The target is the DUF4286 family protein from Riemerella anatipestifer.

Target sequence: MSILSLTFHCEQGSISEWKTYFKDGIINYHKETLNLKHYIASEVETDRLQEGTNFNLLLIFETIEDRTIFIKNELPNITTEVEKIFSDRVLIFATLLNPTAYNI

Starting nanobody, numbered sequentially along the chain like the target: QVKLEESGGGSVQAGGSLRLSCAASGHISSDAIMGWFRQVPGKEREGVARIITNIGLTWYADSVRDRFTISQDNAKNTVYLQMNSLKLEDTAIYYCTLVTLDPDRGGLPYRVWGQGTQVTVSS

This is the structural model for those sequences.
């Protein structure tokens, strides 16, 4: 199991538009076309809503090789689409995670 | 405090090449995004290129795609912008930038700008 953690920082003025896009555009569309088997999508809790908020997408792969292939071949389509629609109103951060324990 | 040191600007004839460098110092989280914006006086800054440093994922503005290449040396916290086939319209001040999530600010972004590097393309 390997994980790609994507964090989308959304400016306050874009939160409503982003919520619709995140669910309908990224999750529903790309799940079907990008072979996403397992994911967890979350809104990050914050006490600073006036400064924007973060949304997280954990993408779960069977192997590190599957994650690497996804980053090379599929992730650019997602990030290019986000940047085309939102420009720099949404920033995309990535973290590579290798689970050491899980019970799911 | 993160600081950016820029270098590599200057003057070149159209069709020529320049390479910009940007070295980051200070505490830099692994999720940093680095890149360049450019600004022509009297116009707004526009994004040129960026790299998500921990996965090497690049983006380019359409006006520079296939002519410019962003790359990194993570051991030196340094990114490079190779600018080939330069055009008159590439004349601008190029600003290196770094953005990262700041855990001490609840994960909000923290952006740093370089001082800017003049690039001048002449015919």
């Amino acid at each position: 199991m390997s994980i790609l953690s994507l964090t989308f920082h959304c400016e306050q003025g874009s939160i409503s538009e982003w919520k619709t896009y995140f669910k309908d555009g990224i999750i529903n569309y790309h799940k079907e076309t990008l072979n996403l088997k397992h994911y967890i999508a979350s809104e990050v809790e914050t006490d600073r809503l006036q400064e924007g908020t973060n949304f997280n997408l954990l993408l779960i792969f069977e192997t590190i090789e599957d994650r690497t292939i996804f980053i090379k071949n599929e992730l650019p389509n997602i990030t290019t689409e986000v940047e085309k629609i939102f420009s720099d109103r949404v920033l995309i951060f990535a973290t590579l995670l290798n689970p050491t324990a899980y019970n799911i | 405090q993160v600081k950016l040191e820029e270098s590599g600007g200057g003057s070149v004839q159209a069709g020529g090449s320049l390479r910009l460098s940007c070295a980051a110092s200070g505490h830099i989280s692994s999720d940093a995004i680095m890149g360049w914006f450019r600004q022509v006086p009297g116009k707004e800054r526009e994004g040129v290129a960026r790299i998500i440093t921990n996965i090497g994922l690049t983006w380019y503005a359409d006006s520079v795609r296939d002519r410019f290449t962003i790359s990194q040396d993570n051991a030196k916290n340094t990114v490079y912008l190779q600018m080939n086939s330069l055009k008159l319209e590439d004349t601008a001040i190029y600003y290196c930038t770094l953005v990262t999530l700041d855990p001490d600010r609840g994960g909000l972004p923290y952006r740093v700008w370089g001082q800017g590097t003049q690039v001048t393309v002449s015919s």

The structures and binding effects described here were computed, not measured, and however plausible they remain predictions.

The first step was T100F, in CDR3, where the binder's threonine only grazed Phe93 on a target strand. The change was expected to help, and the variant became the template. The new ring was just as marginal a contact for Phe93, but the binder's Asp31 gained a hydrogen bond to target Thr95, so the benefit may have been indirect.

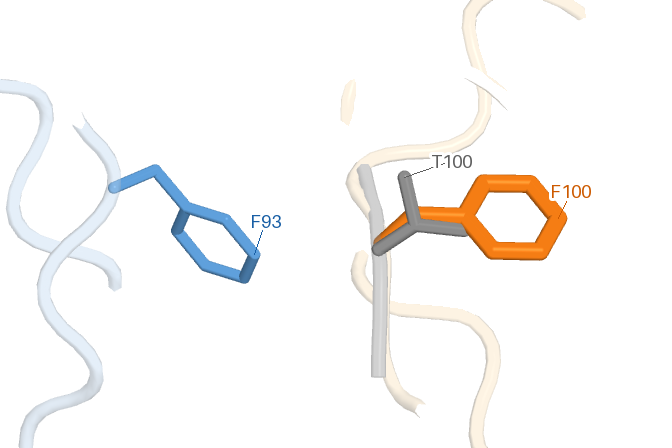
T100F beside target Phe93, with the old side chain in gray, the new one in orange and target residues in blue. These views use one predicted model apiece and draw its polar contacts as dashes; some don't hold up in repeat predictions, and the text doesn't count them.

Next came R50L, which removed a CDR2 arginine that formed a salt bridge with Glu83 on a target helix. The modelled interface deteriorated sharply. Leucine scarcely reached Glu83, the Asp31 hydrogen bond disappeared, and the binder's Phe37 came against target Asp88. A short, neutral side chain cannot pair with a carboxylate, which probably accounted for much of the loss.

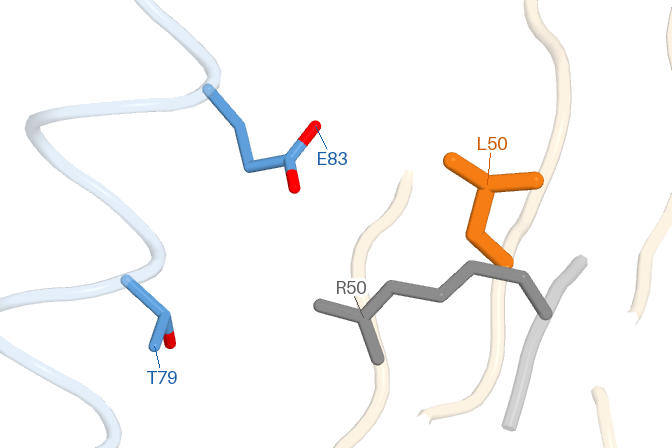
R50L with target Thr79 and Glu83.

N54S shortened the binder's Asn54, a CDR2 residue hydrogen-bonded to the backbone of target Ala94. This gave a better predicted binder, which took over as the template. Serine made the same hydrogen bond, so the contacts did not explain the gain, although a small hydroxyl may fit against the strand more easily than an amide.

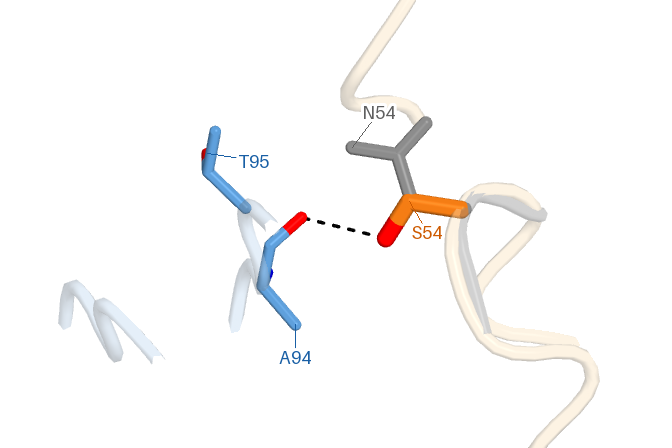
N54S with target Ala94 and Thr95.

I33W+P109H altered two nonpolar contacts: Ile33 in CDR1 lay against target Phe93, and Pro109 in CDR3 against target His9 and Leu91. By the model, the variant was far less likely to bind. Trp33 reached both Leu91 and Phe93, while His109 kept only His9. The binder's Arg105 and Leu108 both let go of target Glu51, and Leu108 settled on Leu49. The extra bulk or the loss of proline's rigidity could have displaced CDR3, but the two could not be separated.

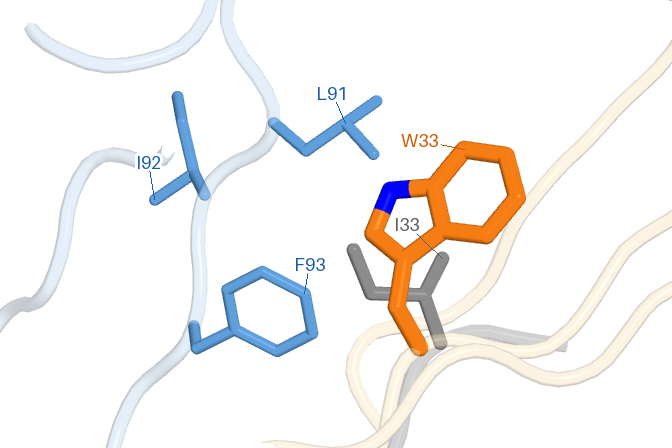
I33W with target Leu91, Ile92 and Phe93.

In S54N+R105P, the binder's Ser54, bonded to the Ala94 backbone, reverted to asparagine. The other change removed CDR3's Arg105, which paired with Glu51 in a target loop but also sat near the like-charged Arg48. The predicted effect was negative. Asparagine kept the bond to Ala94, and Pro105 lay against target Thr7 and Val44, with a backbone hydrogen bond to target Asn54. The binder's Asp104 bonded to Thr7, while its Ile52 left target Ile92. Since the reversion undid an earlier gain, proline could not be assigned the blame alone.

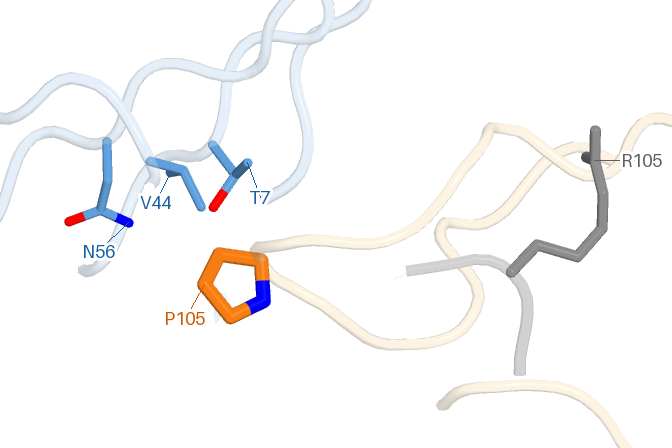
R105P with target Thr7, Val44 and Asn56, the old binder laid onto the new pose.

R105W changed that arginine by itself, again removing both the Glu51 salt bridge and the positive charge near Arg48. The result was a poorer predicted binder. Tryptophan rested on target Asn56 and its backbone bonded to target Asn54, while the Ile52 contact with Ile92 was lost once more. A bulky ring seemed to draw this part of CDR3 into a different, less favorable position.

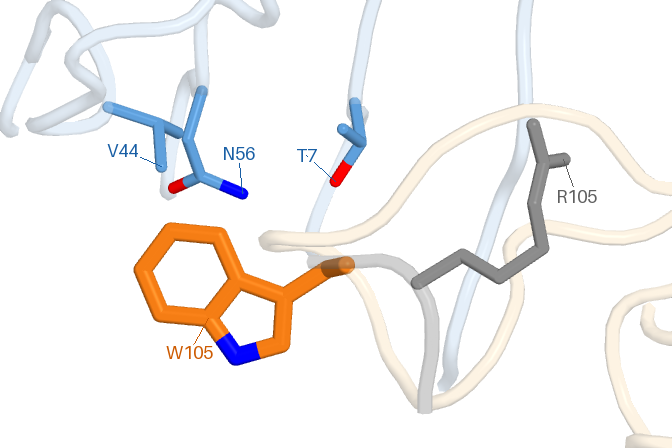
R105W with target Thr7, Val44 and Asn56, the old binder laid onto the new pose.

I55P+R105L paired another replacement of Arg105, the partner of Glu51, with one at Ile55 in CDR2, which nestled among target Ile71, Ala94 and Leu96. Together they were expected to hurt badly. Pro55 kept Ile71 and Leu96 but lost Ala94, and neighboring Ser54 lost its hydrogen bond, plausibly because proline constrained the backbone. Leu105 met Val44 and bonded through its backbone to target Asn54. Elsewhere in CDR3, Pro103 leaned on target Arg48, Asp104 formed a salt bridge with it, Gly106 bonded to Thr46, and Leu108 left Glu51. The new contacts evidently did not compensate, though neither change was isolated.

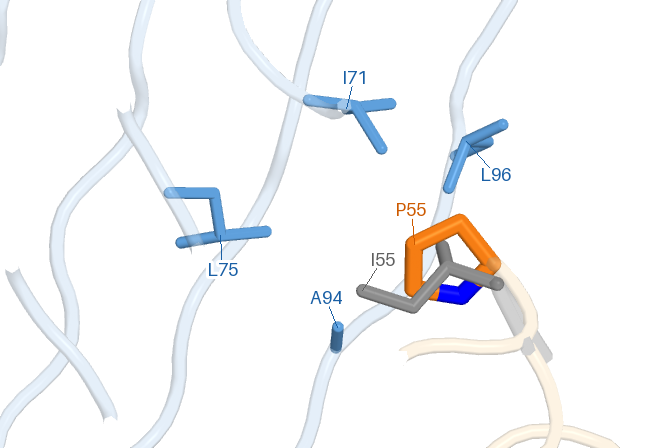
I55P with target Ile71, Leu75, Ala94 and Leu96.

The next step, I52R+L108V, replaced CDR2's Ile52, which touched target Ile92, and CDR3's Leu108, which lay along target Arg48 and Glu51. Binding became much less likely by the model. The nanobody could not be placed reliably, so there were no new contacts to interpret. A charge at a nonpolar contact and a shorter side chain against the target loop were both possible causes.

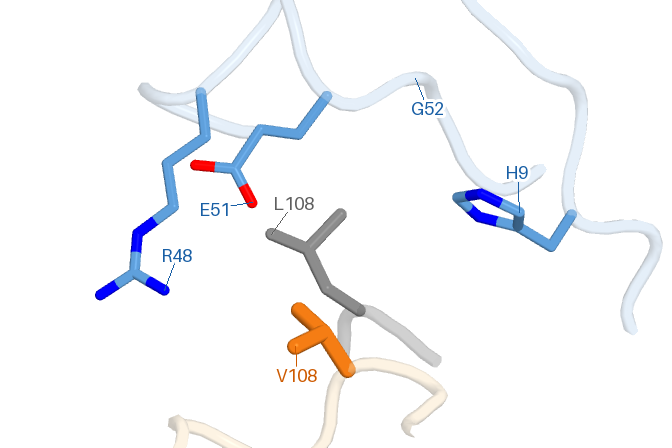
L108V with target His9, Arg48, Glu51 and Gly52, the variant laid onto the earlier design's pose.

V99P+G107P put two prolines into CDR3, where Val99 had rested on target Phe93 and the Gly107 backbone had bonded to target Asn54. The predicted effect was strongly negative, and again no trustworthy pose emerged. Proline lacks an amide hydrogen and restricts backbone angles, so either change could have distorted the loop.

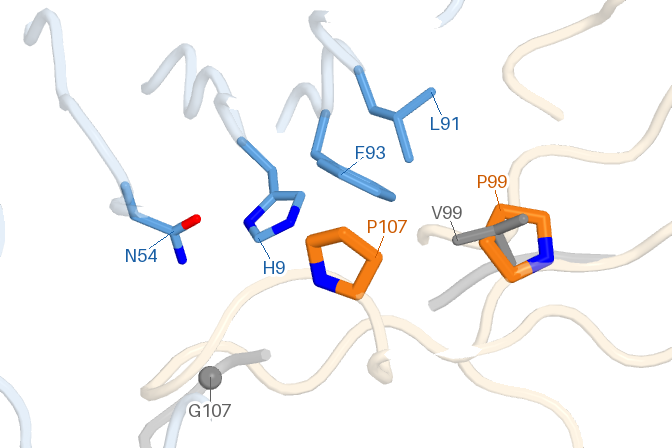
V99P+G107P with target His9, Asn54, Leu91 and Phe93.

S29P+F100T changed Ser29 in CDR1, which had no lasting contact with the target, and returned Phe100, at the fringe of target Phe93, to threonine. The modelled interface improved, and this design became the template. Pro29 made no steady contact either, and Thr100 stayed peripheral. In CDR3, however, Gly106 gained a backbone hydrogen bond to target Asn54 and Leu108 gained contact with Leu49. The Asp31 bond to Thr95, the Ile52 contact with Ile92 and the Arg105 salt bridge all disappeared, so none was indispensable. Proline may have steadied CDR1, but it was not tested alone.

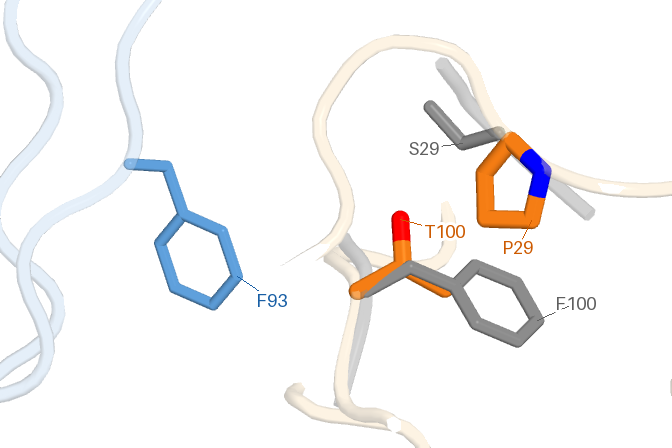
S29P+F100T with target Phe93.

I33S put a small polar residue where CDR1's isoleucine had covered target Phe93. The variant was less likely to bind, by the model. Serine left the ring and only brushed Ile92, while the binder's Ile52 met Ala94. In CDR3, Gly106 lost its hydrogen bond, Leu108 slid from Leu49 to Glu51, and Arg105 approached the like-charged Arg48. Losing nonpolar cover over Phe93 was the likeliest cause.

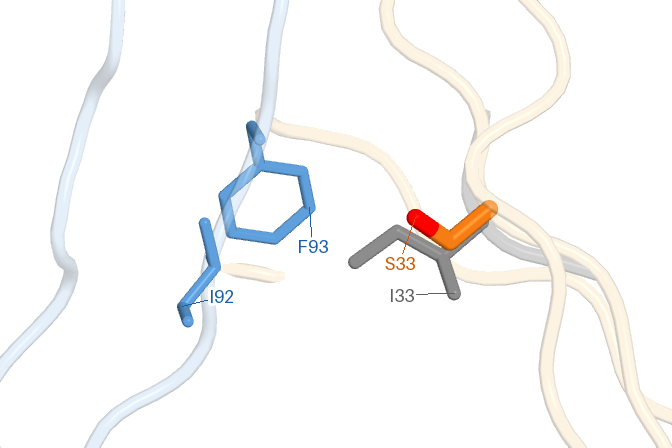
I33S with target Ile92 and Phe93.

G107V added a branched side chain to the CDR3 glycine whose backbone bonded to target Asn54. It produced a much poorer predicted binder. Valine kept that bond, added a backbone bond to His9 and pressed against Thr46, but Leu108 shifted from Leu49 to Glu51. The loop may have needed a backbone shape that glycine adopts easily and valine does not, at a cost the extra contacts could not repay.

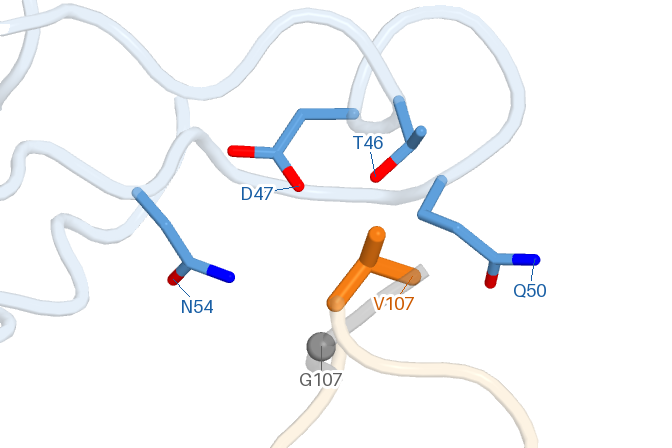
G107V with target Thr46, Asp47, Gln50 and Asn54.

T100V+L101F involved adjacent CDR3 residues: Thr100 skimmed target Phe93, and Leu101 sat against Thr7 and Phe93. The pair was expected to hurt. Both replacements kept the partners of the old residues, and the binder's Ile52 and Pro109 picked up Ile92 and Phe93 respectively, but the Gly106 hydrogen bond was lost. The larger ring at 101 may have nudged the loop, although a contribution from valine could not be excluded.

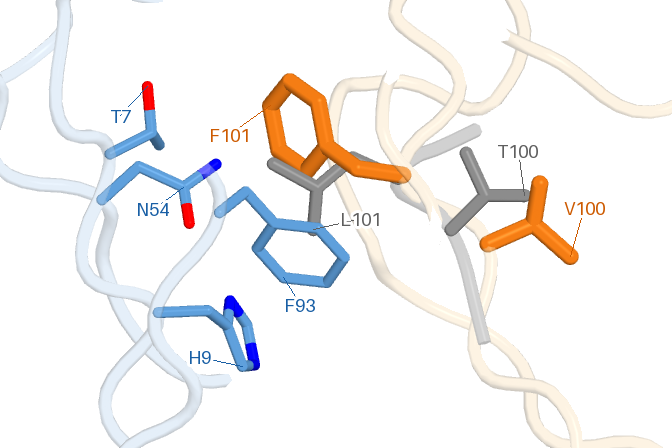
T100V+L101F with target Thr7, His9, Asn54 and Phe93.

R105Q neutralized the binder's Arg105, which in this template made only glancing contact with target Arg48 and Leu49. The predicted effect was essentially neutral, and the template was kept. Glutamine grazed the same two residues. With the salt bridge already gone, the charge appeared dispensable, and a flexible polar side chain served about as well.

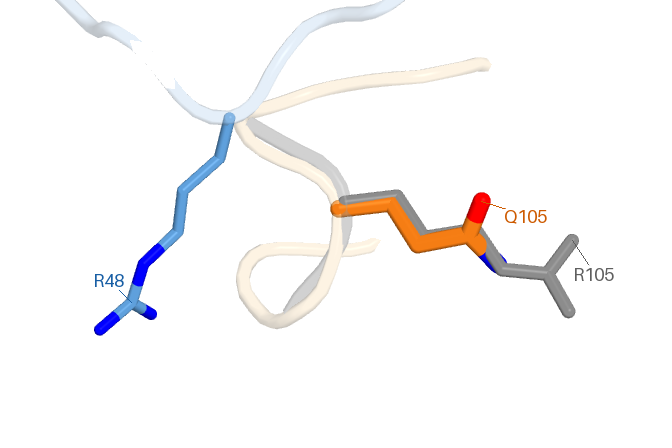
R105Q with target Arg48.

D31F replaced a CDR1 aspartate lying loosely beside target Phe93, Ala94 and Thr95. The modelled interface deteriorated severely. The new ring did settle on Phe93, and the binder's Ile52 regained Ile92, but CDR3 lost both the Gly106 bond and the Leu108 contact with Leu49. Leu108 and Arg105 moved up to target Arg48, bringing two positive charges together. An added ring at the already well-covered Phe93 may have disturbed the fit of CDR3.

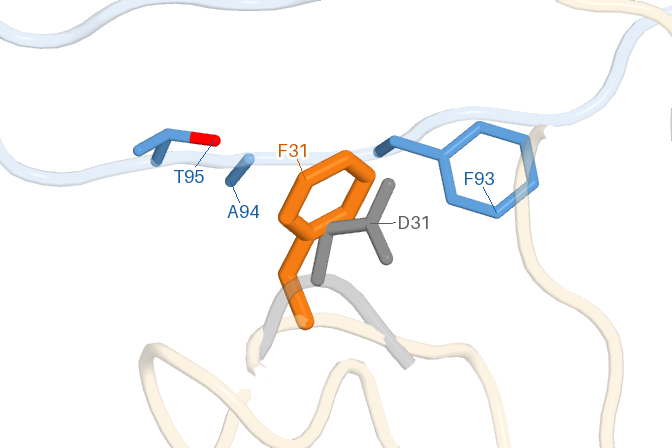
D31F with target Phe93, Ala94 and Thr95.

G107S placed a small hydroxyl side chain on the binder's Gly107, the backbone partner of target Asn54. By the model, this design was less likely to bind. Serine preserved that hydrogen bond, but Gly106 lost its own, and Leu108 again exchanged Leu49 for Glu51. Even a small side chain seemed to alter the path of the loop.

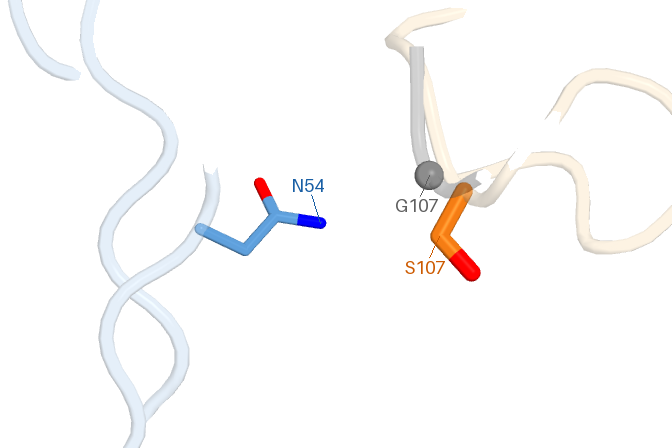
G107S with target Asn54.

G107R gave the same glycine, with its backbone bond to target Asn54, a long charged side chain. Here the predicted effect was negative. Arginine kept the bond but found no salt bridge, and the binder's Ile52 touched Ile92. Gly106 and Leu108 changed just as they had with serine. Such different side chains giving the same pattern pointed to the loss of glycine itself, with branching perhaps explaining valine's greater cost.

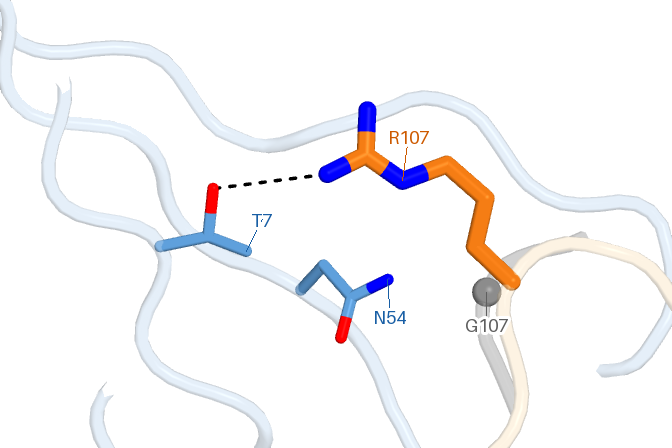
G107R with target Thr7 and Asn54.

D104L removed a CDR3 aspartate that was only just within reach of target Arg48. The variant was a poorer predicted binder and was set aside. Leucine found no stable partner, and the Gly106 hydrogen bond was lost. The aspartate may have offered a weak attraction to Arg48 or helped shape the loop.

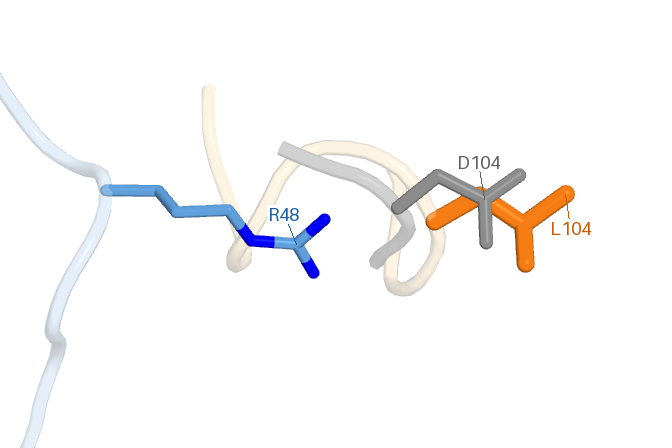
D104L with target Arg48.

The best design overall was the template produced by S29P+F100T. With position 100 back to threonine, it differed from the start only by S29P+N54S, yet it was a far better predicted binder, with a confidently modelled interface.

Its sequence: QVKLEESGGGSVQAGGSLRLSCAASGHIPSDAIMGWFRQVPGKEREGVARIITSIGLTWYADSVRDRFTISQDNAKNTVYLQMNSLKLEDTAIYYCTLVTLDPDRGGLPYRVWGQGTQVTVSS

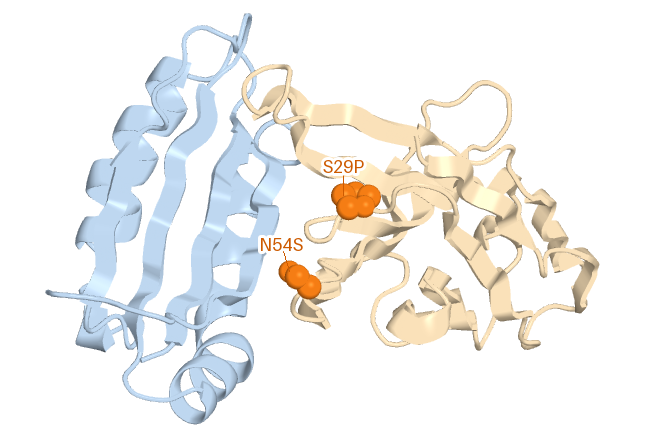
The whole final complex, with the target in pale blue, the binder in pale orange and the side chains that differ from the start as orange spheres.

For this target, the predictions favored medium-sized nonpolar side chains around its Phe93, supplied by the binder's Ile33, Val99 and Leu101, with Pro109 against target His9 and Leu91. In CDR2 they favored arginine at 50 to pair with target Glu83 and serine at 54 to bond to the Ala94 backbone. Ile55 filled the nonpolar patch formed by Ile71, Ala94 and Leu96, while Leu57 and Trp59, which were never varied, lay along the helical surface from Leu75 to Glu83.

In CDR3 the preference was for glycine at 107, with the backbones of both Gly106 and Gly107 bonded to target Asn54 and Leu108 resting on Leu49. Aspartate was preferred to leucine at 104, and either arginine or glutamine suited 105. Proline at 29 belonged to the best combination despite making no steady contact.

The predictions argued against losing the charge at 50, making 33 small and polar, putting a bulky ring at 31 or 105, or adding any of the tested side chains at 107. Prolines at 55, 99 and 105 and rings at 33 and 101 also deserved caution, though they appeared only in paired changes. Extra contacts were seldom expected to help when they came with a disturbance of CDR3.